Interviewer: A tryptophan sits beside a tyrosine at one end of this site, on a nucleotidyltransferase domain-containing protein from the DPANN group.

The target sequence is: MVQKTAQIKNLELATKFKKKIGKSIDLDRFILFGSRAGSGFRQDSDFDLLIISKDFEKIPWYKRAGRFYLMWDEDYPLEILCYTPEEIERRKGKVGIISEAMQKGVEI

The starting design, an 87-residue minibinder, is: NATYKDLEKWVNAFFNAKSRKEKYKARSIIKYILVELRGRYKAQGKYPQFDKVYKALMKFTSGLDKKDRKILKRAYRKALKRVLREQ

This is the structural model for those sequences.
Amino acid sequence: MVQKTAQIKNLELATKFKKKIGKSIDLDRFILFGSRAGSGFRQDSDFDLLIISKDFEKIPWYKRAGRFYLMWDEDYPLEILCYTPEEIERRKGKVGIISEAMQKGVEI
Amino acid sequence: NATYKDLEKWVNAFFNAKSRKEKYKARSIIKYILVELRGRYKAQGKYPQFDKVYKALMKFTSGLDKKDRKILKRAYRKALKRVLREQ
């Protein structure tokens, strides 16, 4: 219980952020991954977030995350990956960061 | 749309940050700007070895101490890896 307090805080912060961005886009899925989804993180570890929404369909991949970085108001570094559900489906089974996030991440 | 002026602005914000929160925010936004600039650059078919984005980052960080420059160089390497991984 006490050993999981920091992990619970990570989930609470990610949930707070999900709620905040969900006011501006229609979220299909929201996944916390990387070290903060487990127990091996440091104070300066990124929050690694995978945001899945059909609303990204007409936006080039490299332009999707910008506004969300401006909305993050926590004392931690942030990394955001944004994909459509279709892009995620095409990437299932391929080795890489997306496969890792889908398999080992915590869905919020 | 990210610009080189945005990159310079946030590098300066990183340099002038007075709290850990401000420093982390600036670092995260710099990394994102580097992804956008480099991603747009890749979308135009530019060669990897000609890298206006890296040159701009080195110019804007010339006044930072070695520790801070190293942090932002790492951010660039991560941004480049992200761009090259994308298909």
């Amino acid at each position: 219980m006490v050993q999981k307090t920091a992990q619970i805080k990570n989930l609470e912060l990610a949930t707070k952020f999900k709620k905040k961005i969900g006011k501006s886009i229609d979220l299909d899925r929201f996944i916390l991954f990387g070290s903060r989804a487990g127990s091996g993180f440091r104070q300066d570890s990124d929050f690694d977030l995978l945001i899945i929404s059909k609303d990204f369909e007409k936006i080039p991949w490299y332009k999707r995350a910008g506004r969300f970085y401006l909305m993050w108001d926590e004392d931690y570094p942030l990394e955001i990956l944004c994909y459509t559900p279709e892009e995620i489906e095409r990437r299932k089974g391929k080795v890489g960061i997306i496969s890792e996030a889908m398999q080992k991440g915590v869905e919020i | 749309n990210a610009t080189y002026k945005d990159l310079e602005k946030w590098v300066n914000a990183f340099f002038n940050a007075k709290s850990r929160k401000e420093k982390y925010k600036a670092r995260s936004i710099i990394k994102y700007i580097l992804v956008e600039l480099r991603g747009r650059y890749k979308a135009q078919g530019k060669y990897p070895q000609f890298d206006k984005v890296y040159k701009a980052l080195m110019k804007f960080t010339s006044g930072l101490d070695k520790k801070d420059r190293k942090i932002l160089k790492r951010a660039y390497r991560k941004a480049l890896k992200r761009v090259l991984r994308e298909q």

How do they meet?

Designer: Every structure and outcome here is computed rather than measured. The binder's second helix runs from the target's acidic loops, around D46 and D75, past Y69 to that aromatic pair, W61 and Y62. Its fourth helix and tail meet the target's W61, L81, Y83 and R91.

Interviewer: Start with K25→W/S28→G/E36→T, in the second helix. K25 grazes the target's Y69, L70 and W72, S28 touches Y69 and hydrogen-bonds to the L78 backbone, and E36 rests against Y62 and K63. Does this bring stronger binding?

Designer: No, predicted binding is far weaker, and no reliable pose emerges. Tryptophan may crowd the interface, while glycine removes a hydroxyl and may loosen the helix, but the effects cannot be separated.

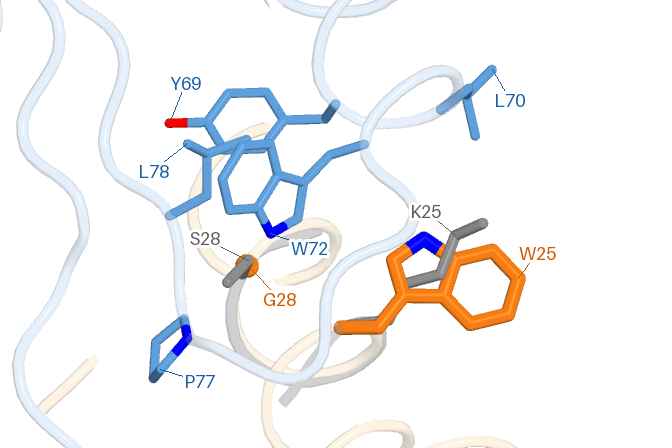
K25→W/S28→G overlaid on the earlier pose, with old side chains gray, new ones orange, and target residues including Y69, L70 and L78 blue. Only one of the repeated predictions is pictured each time, with dashes for its possible hydrogen bonds; the description keeps to bonds found in a majority of the models.

Interviewer: Binder Y32 hydrogen-bonds to the target's backbone at Y62 and K63 and lies over A65, G66 and Y69, while R85 brushes target I97. Does Y32→R/R85→L weaken binding?

Designer: Yes, the prediction is weaker. R32 keeps only G66 and Y69, and L85 has no lasting contact. Tyrosine's rigid ring plausibly covers this surface while positioning its hydroxyl for the backbone bonds.

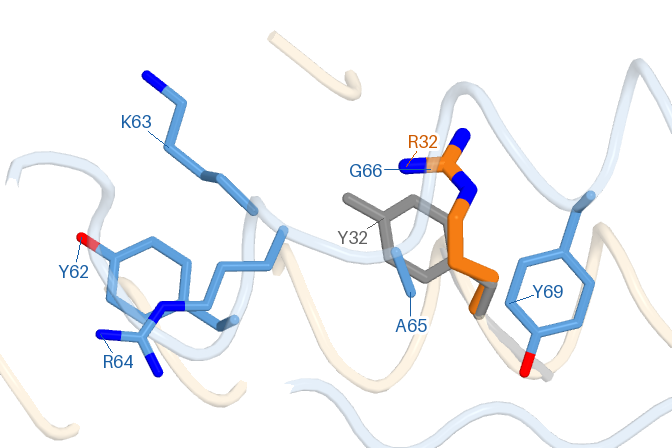
Y32→R beside target Y62, K63, G66 and Y69.

Interviewer: How would binding shift with R27→L/R82→Q/E86→L? R27 forms a salt bridge with target D46. R82 and E86 both touch target W61 and hydrogen-bond to Y83, and E86 pairs with R91.

Designer: It would likely weaken greatly. L27 disengages, Q82 touches only target L81, and L86 lies against W61 and Y83 without polar bonds. Losing several charged partners together probably costs too much.

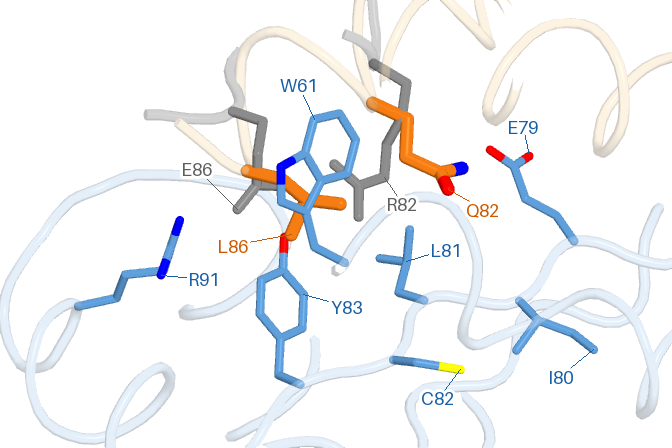
E86→L/R82→Q near target W61, L81, Y83 and R91.

Interviewer: Binder R20 pairs with target D75, Y24 nestles among the target's D44, D75, Y76 and P77, and E36 meets Y62 and K63. Does R20→L/Y24→L/E36→L improve on the parent sequence, our best so far?

Designer: No, modelled binding falls sharply. L20 loses contact, L24 keeps just target Y76 and P77, and L36 just Y62. Leucine seems a poor match for the charged parts of this surface.

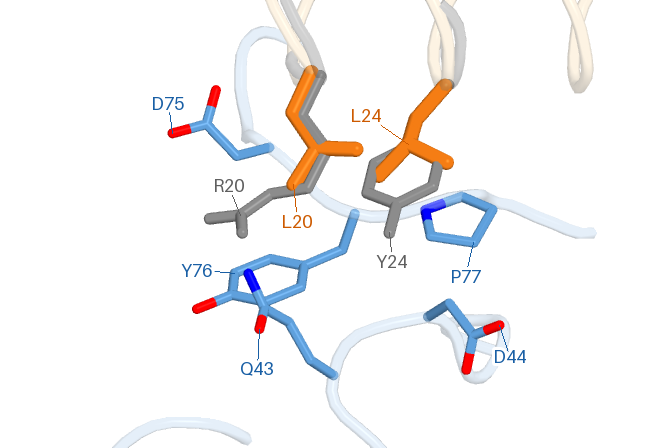
Y24→L/R20→L near target Q43, D44, D75 and P77.

Interviewer: Does A43→R/E86→Y weaken binding? A43 touches target Y62, and E86 engages W61, Y83 and R91.

Designer: Yes, by a large predicted margin. R43 finds no steady partner. Y86 stays against target W61 and Y83 and hydrogen-bonds to E87, which may not repay the lost bonds to Y83 and R91.

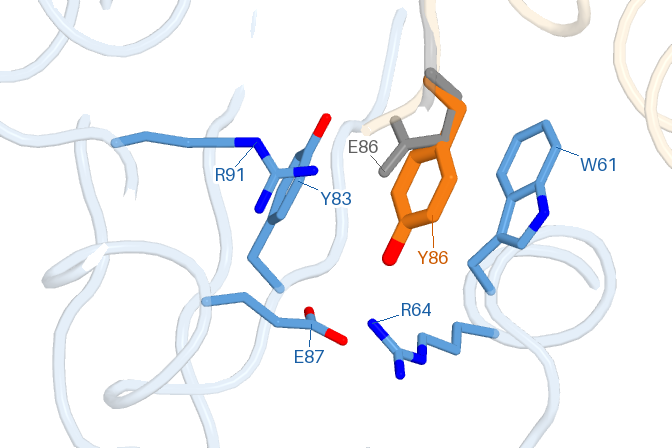
E86→Y among target W61, Y83, E87 and R91.

Interviewer: K78, in the binder's fourth helix, has no steady contact, and Q87 grazes target R91. What would K78→R/Q87→N do to binding?

Designer: It would probably strengthen, and this becomes the parent sequence. R78 forms salt bridges with target D46 and E79, while N87 still only grazes R91. Arginine's broad charged head may help span both acids, though neither change is tested alone.

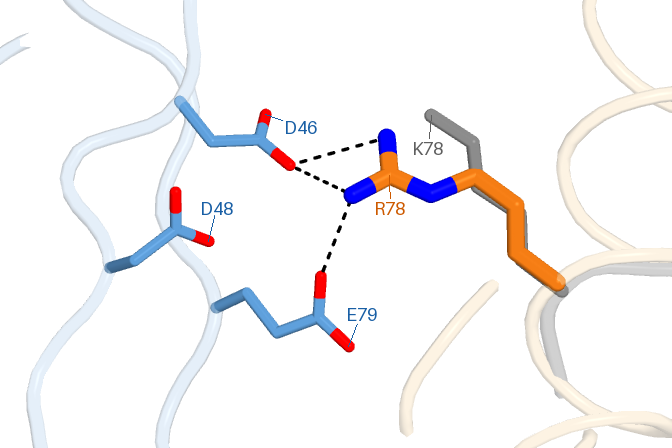
K78→R beside target D46, D48 and E79.

Interviewer: Does K42→R/A43→E bring stronger binding than that? K42 has no regular partner, and A43 touches target Y62.

Designer: No, predicted binding about matches the parent sequence. E43 keeps Y62 and hydrogen-bonds to target W61, which R42 skims. An exposed hydrogen bond may gain little over bonding to water.

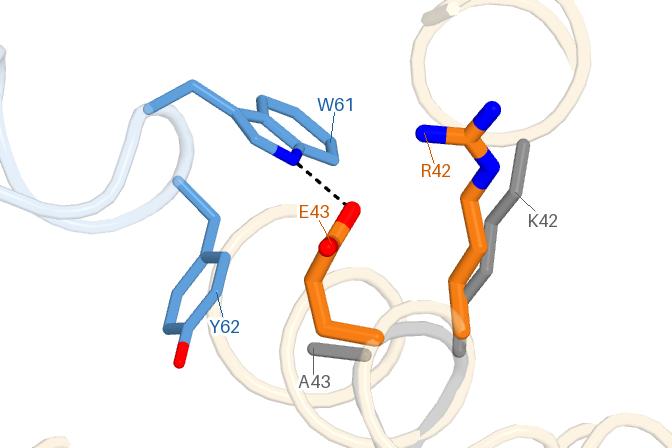
A43→E/K42→R beside target W61 and Y62.

Interviewer: With A43 still against target Y62, and binder R74 making no steady contact, does A43→E/R74→D weaken binding?

Designer: No, it looks unaffected in the prediction. E43 touches Y62 without the W61 bond, and D74 stays disengaged, which may be why the charge reversal is tolerated.

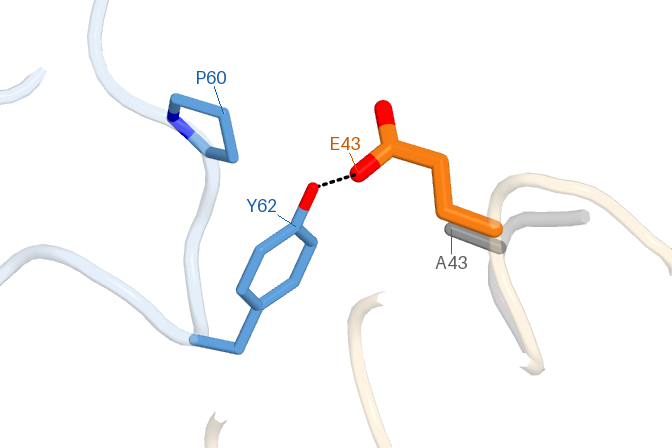
A43→E near target P60 and Y62.

Interviewer: Binder K31 and R78 each pair with target D46 and E79, and R40 leans on Y62. How would binding respond to K31→A/R40→E/R78→K?

Designer: It would probably not shift. A31 loses both acids and K78 holds only E79, but E40 hydrogen-bonds to target Y62 and pairs with K63. Gains there may offset losses at the acids.

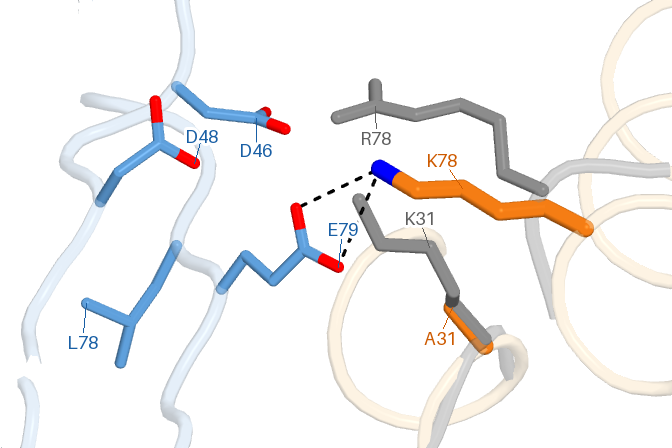
R78→K/K31→A near target D46, L78 and E79.

Interviewer: Does Y24→H/E36→Q/G39→P strengthen binding? Y24 lies among the target's loops, E36 meets Y62 and K63, and G39 skims W61 and Y62.

Designer: No, computed binding is much weaker. H24 stays in place and bonds to the target's D75 backbone, Q36 only brushes its partners, and P39 has no steady contact. Proline may distort the main binding helix, though the other changes could contribute.

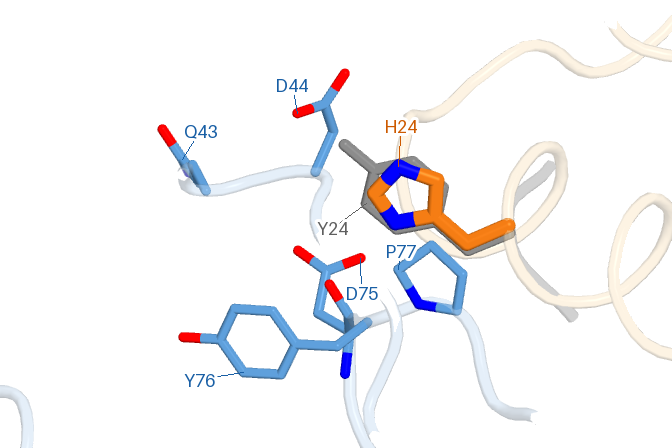
Y24→H among target D44, D75, Y76 and P77.

Interviewer: Binder L37 has no steady target contact, and A43 has its usual neighbour, Y62. Does L37→M/A43→E weaken binding?

Designer: No, expected binding is about the same, so the parent sequence stays. M37 remains off the interface. E43 bonds to target W61 while binder Y32 loses its bond to the Y62 backbone, perhaps an even trade.

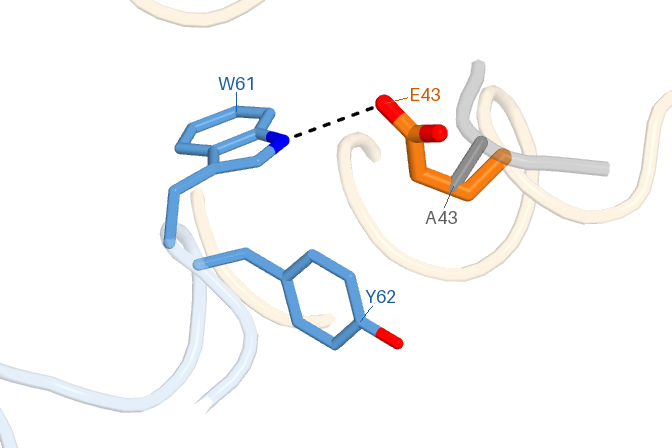
A43→E beside target W61 and Y62.

Interviewer: How would binding shift with K31→R/L37→M/A43→E? That repeats the pair and also replaces the lysine bridging target D46 and E79.

Designer: It would probably strengthen, and all three changes are carried forward. R31 keeps D46 and trades E79 for a hydrogen bond to the target's L78 backbone, while binder R27 releases D46. E43 bonds to W61 and rests against both target rings. Since the pair alone is neutral, R31 appears to make the difference in this setting, perhaps by reaching an acid and the backbone at once.

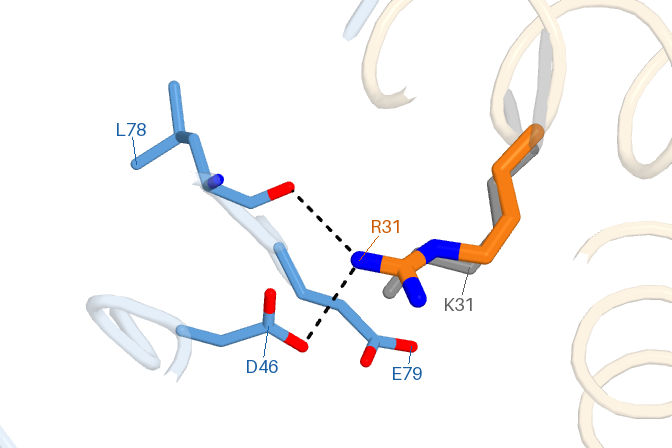
K31→R beside target D46, L78 and E79.

Interviewer: The binder's own S62, Y76 and R85 have no steady target contacts. Does S62→G/Y76→F/R85→S bring stronger binding?

Designer: No, predicted binding drops steeply. The replacements stay disengaged, but binder R31 loses both its bonds, and binder D65 comes near the like-charged target D44. Direct contacts at the changed positions don't explain this; the binder's helices may have shifted.

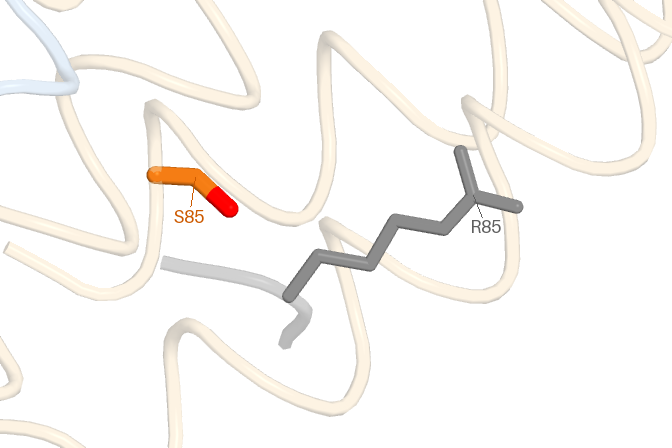
R85→S, with the old binder overlaid on the new pose and no target residue close enough to draw.

Interviewer: Binder K9, I71 and Y76 likewise lack target partners. Does K9→Y/I71→V/Y76→F weaken binding?

Designer: Yes, severely in the prediction, leaving no dependable pose to inspect. Both this trial and the previous one remove the hydroxyl of binder Y76, so it may support the fold, but that change is never isolated.

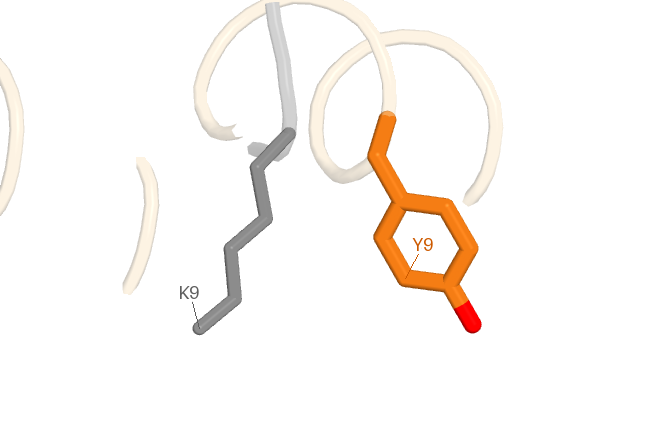
K9→Y, with no target residue close enough to draw.

Interviewer: What about M58→L/D65→S, in the binder's third helix and the following loop? Neither residue holds on to the target.

Designer: Binding would probably not shift. Neither replacement engages the target, and the loss of binder R82's hydrogen bond to target Y83 seems tolerable here.

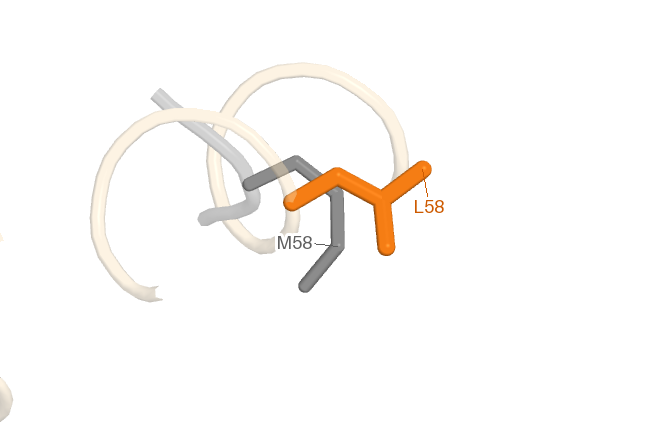
M58→L, with no target residue within drawing range.

Interviewer: Does Y24→N/R40→M improve on the parent sequence? Y24 touches target D44, D75, Y76 and P77, and R40 leans on Y62.

Designer: No, modelled binding weakens. M40 keeps Y62. N24 bonds to the target's D75 backbone and touches P77, but gives up D44 and Y76. Together with the leucine and histidine variants, this suggests that the loops prefer tyrosine's larger ring, although each came with other changes.

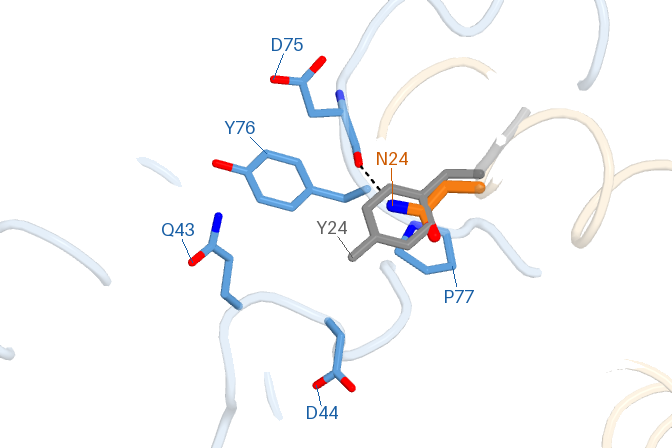
Y24→N among target D44, D75, Y76 and P77.

Interviewer: Binder R82 lies against target W61 and L81 and bonds to Y83, while N87 grazes R91. Does R82→M/N87→V weaken binding?

Designer: Yes, the predicted loss is large. Neither replacement keeps a steady contact, and binder R31 loses its bonds too. Arginine's combination of a long stem and polar tip may secure the fourth helix here.

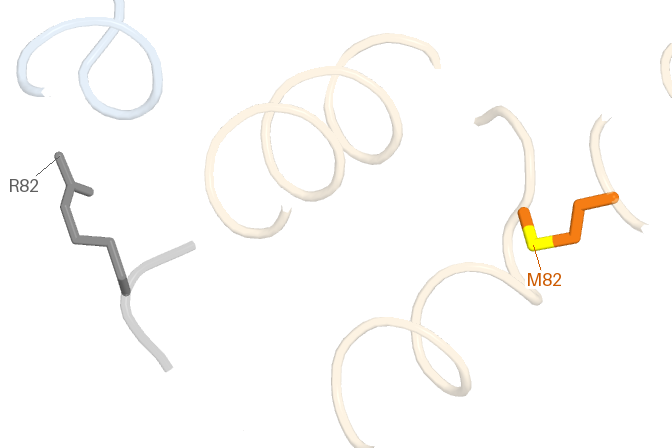
R82→M, with the old binder overlaid on the new pose and no target residue near enough to draw.

Interviewer: How would binding shift with Y32→R/E43→R/E86→M? Y32 bonds to the target's backbone at Y62 and K63, E43 to W61, and E86 to Y83 and R91.

Designer: It would likely weaken greatly. No trustworthy pose remains, so new contacts are unknown. Removing those bonds while adding positive charge near target K63 and R91 is a plausible cause.

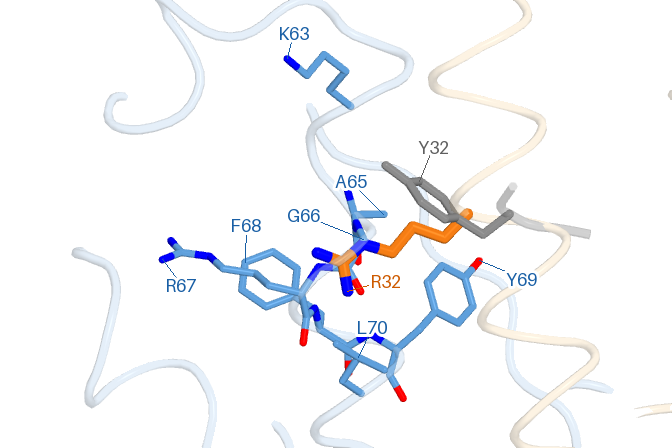
Y32→R overlaid on the earlier pose, near target K63, A65, G66 and Y69.

Interviewer: Near the binder's amino terminus, A2 and Y4 have no steady target contact. Does A2→V/Y4→E strengthen binding?

Designer: No, predicted binding about matches the parent sequence. Both replacements stay off the interface, which probably explains the indifference.

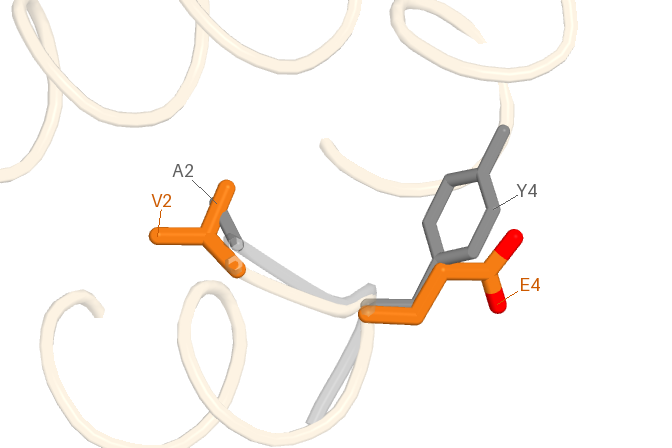
A2→V/Y4→E, with no target residue near enough to draw.

Interviewer: Which design comes out best overall?

Designer: The one carrying K31→R/L37→M/A43→E/K78→R/Q87→N. It is predicted to bind better than the start, with a confidently modelled interface.

Its sequence is: NATYKDLEKWVNAFFNAKSRKEKYKARSIIRYILVEMRGRYKEQGKYPQFDKVYKALMKFTSGLDKKDRKILKRAYRRALKRVLREN

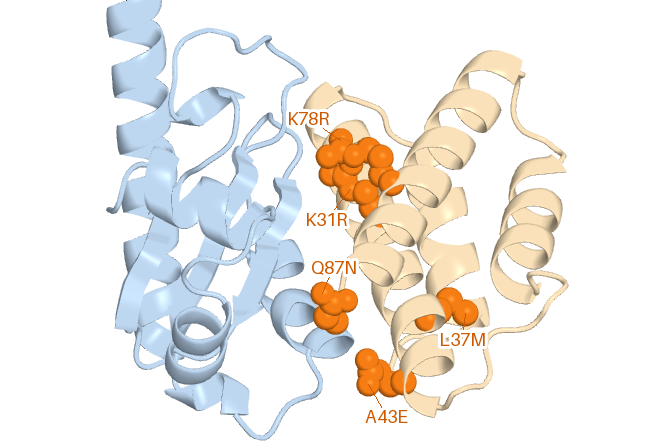
The whole final complex, with the target pale blue, the binder pale orange, and side chains that differ from the start as orange spheres.

Interviewer: What does this target want from a binder?

Designer: The predictions favor arginines at binder positions 31 and 78, facing the target's D46, E79 and L78 backbone. They favor keeping tyrosine at 24, among the target's loops, and at 32, across the helix carrying G66. Around target W61, Y83 and R91, they favor binder R82 and E86, whose side chains offer both surface contact and polar bonds. Binder R20, S28 and E36 also look worth keeping, though the evidence for all these retained residues comes from combined changes. Position 43 accepts alanine or glutamate.

They disfavor swapping the charged contacts at 20, 27, 36, 82 and 86 for hydrophobic side chains, putting arginine at 32 or 43, and introducing glycine or proline into the second helix. Changes away from the interface also call for care: several are tolerated, but both variants that replace the binder's Y76 are predicted to bind far more weakly.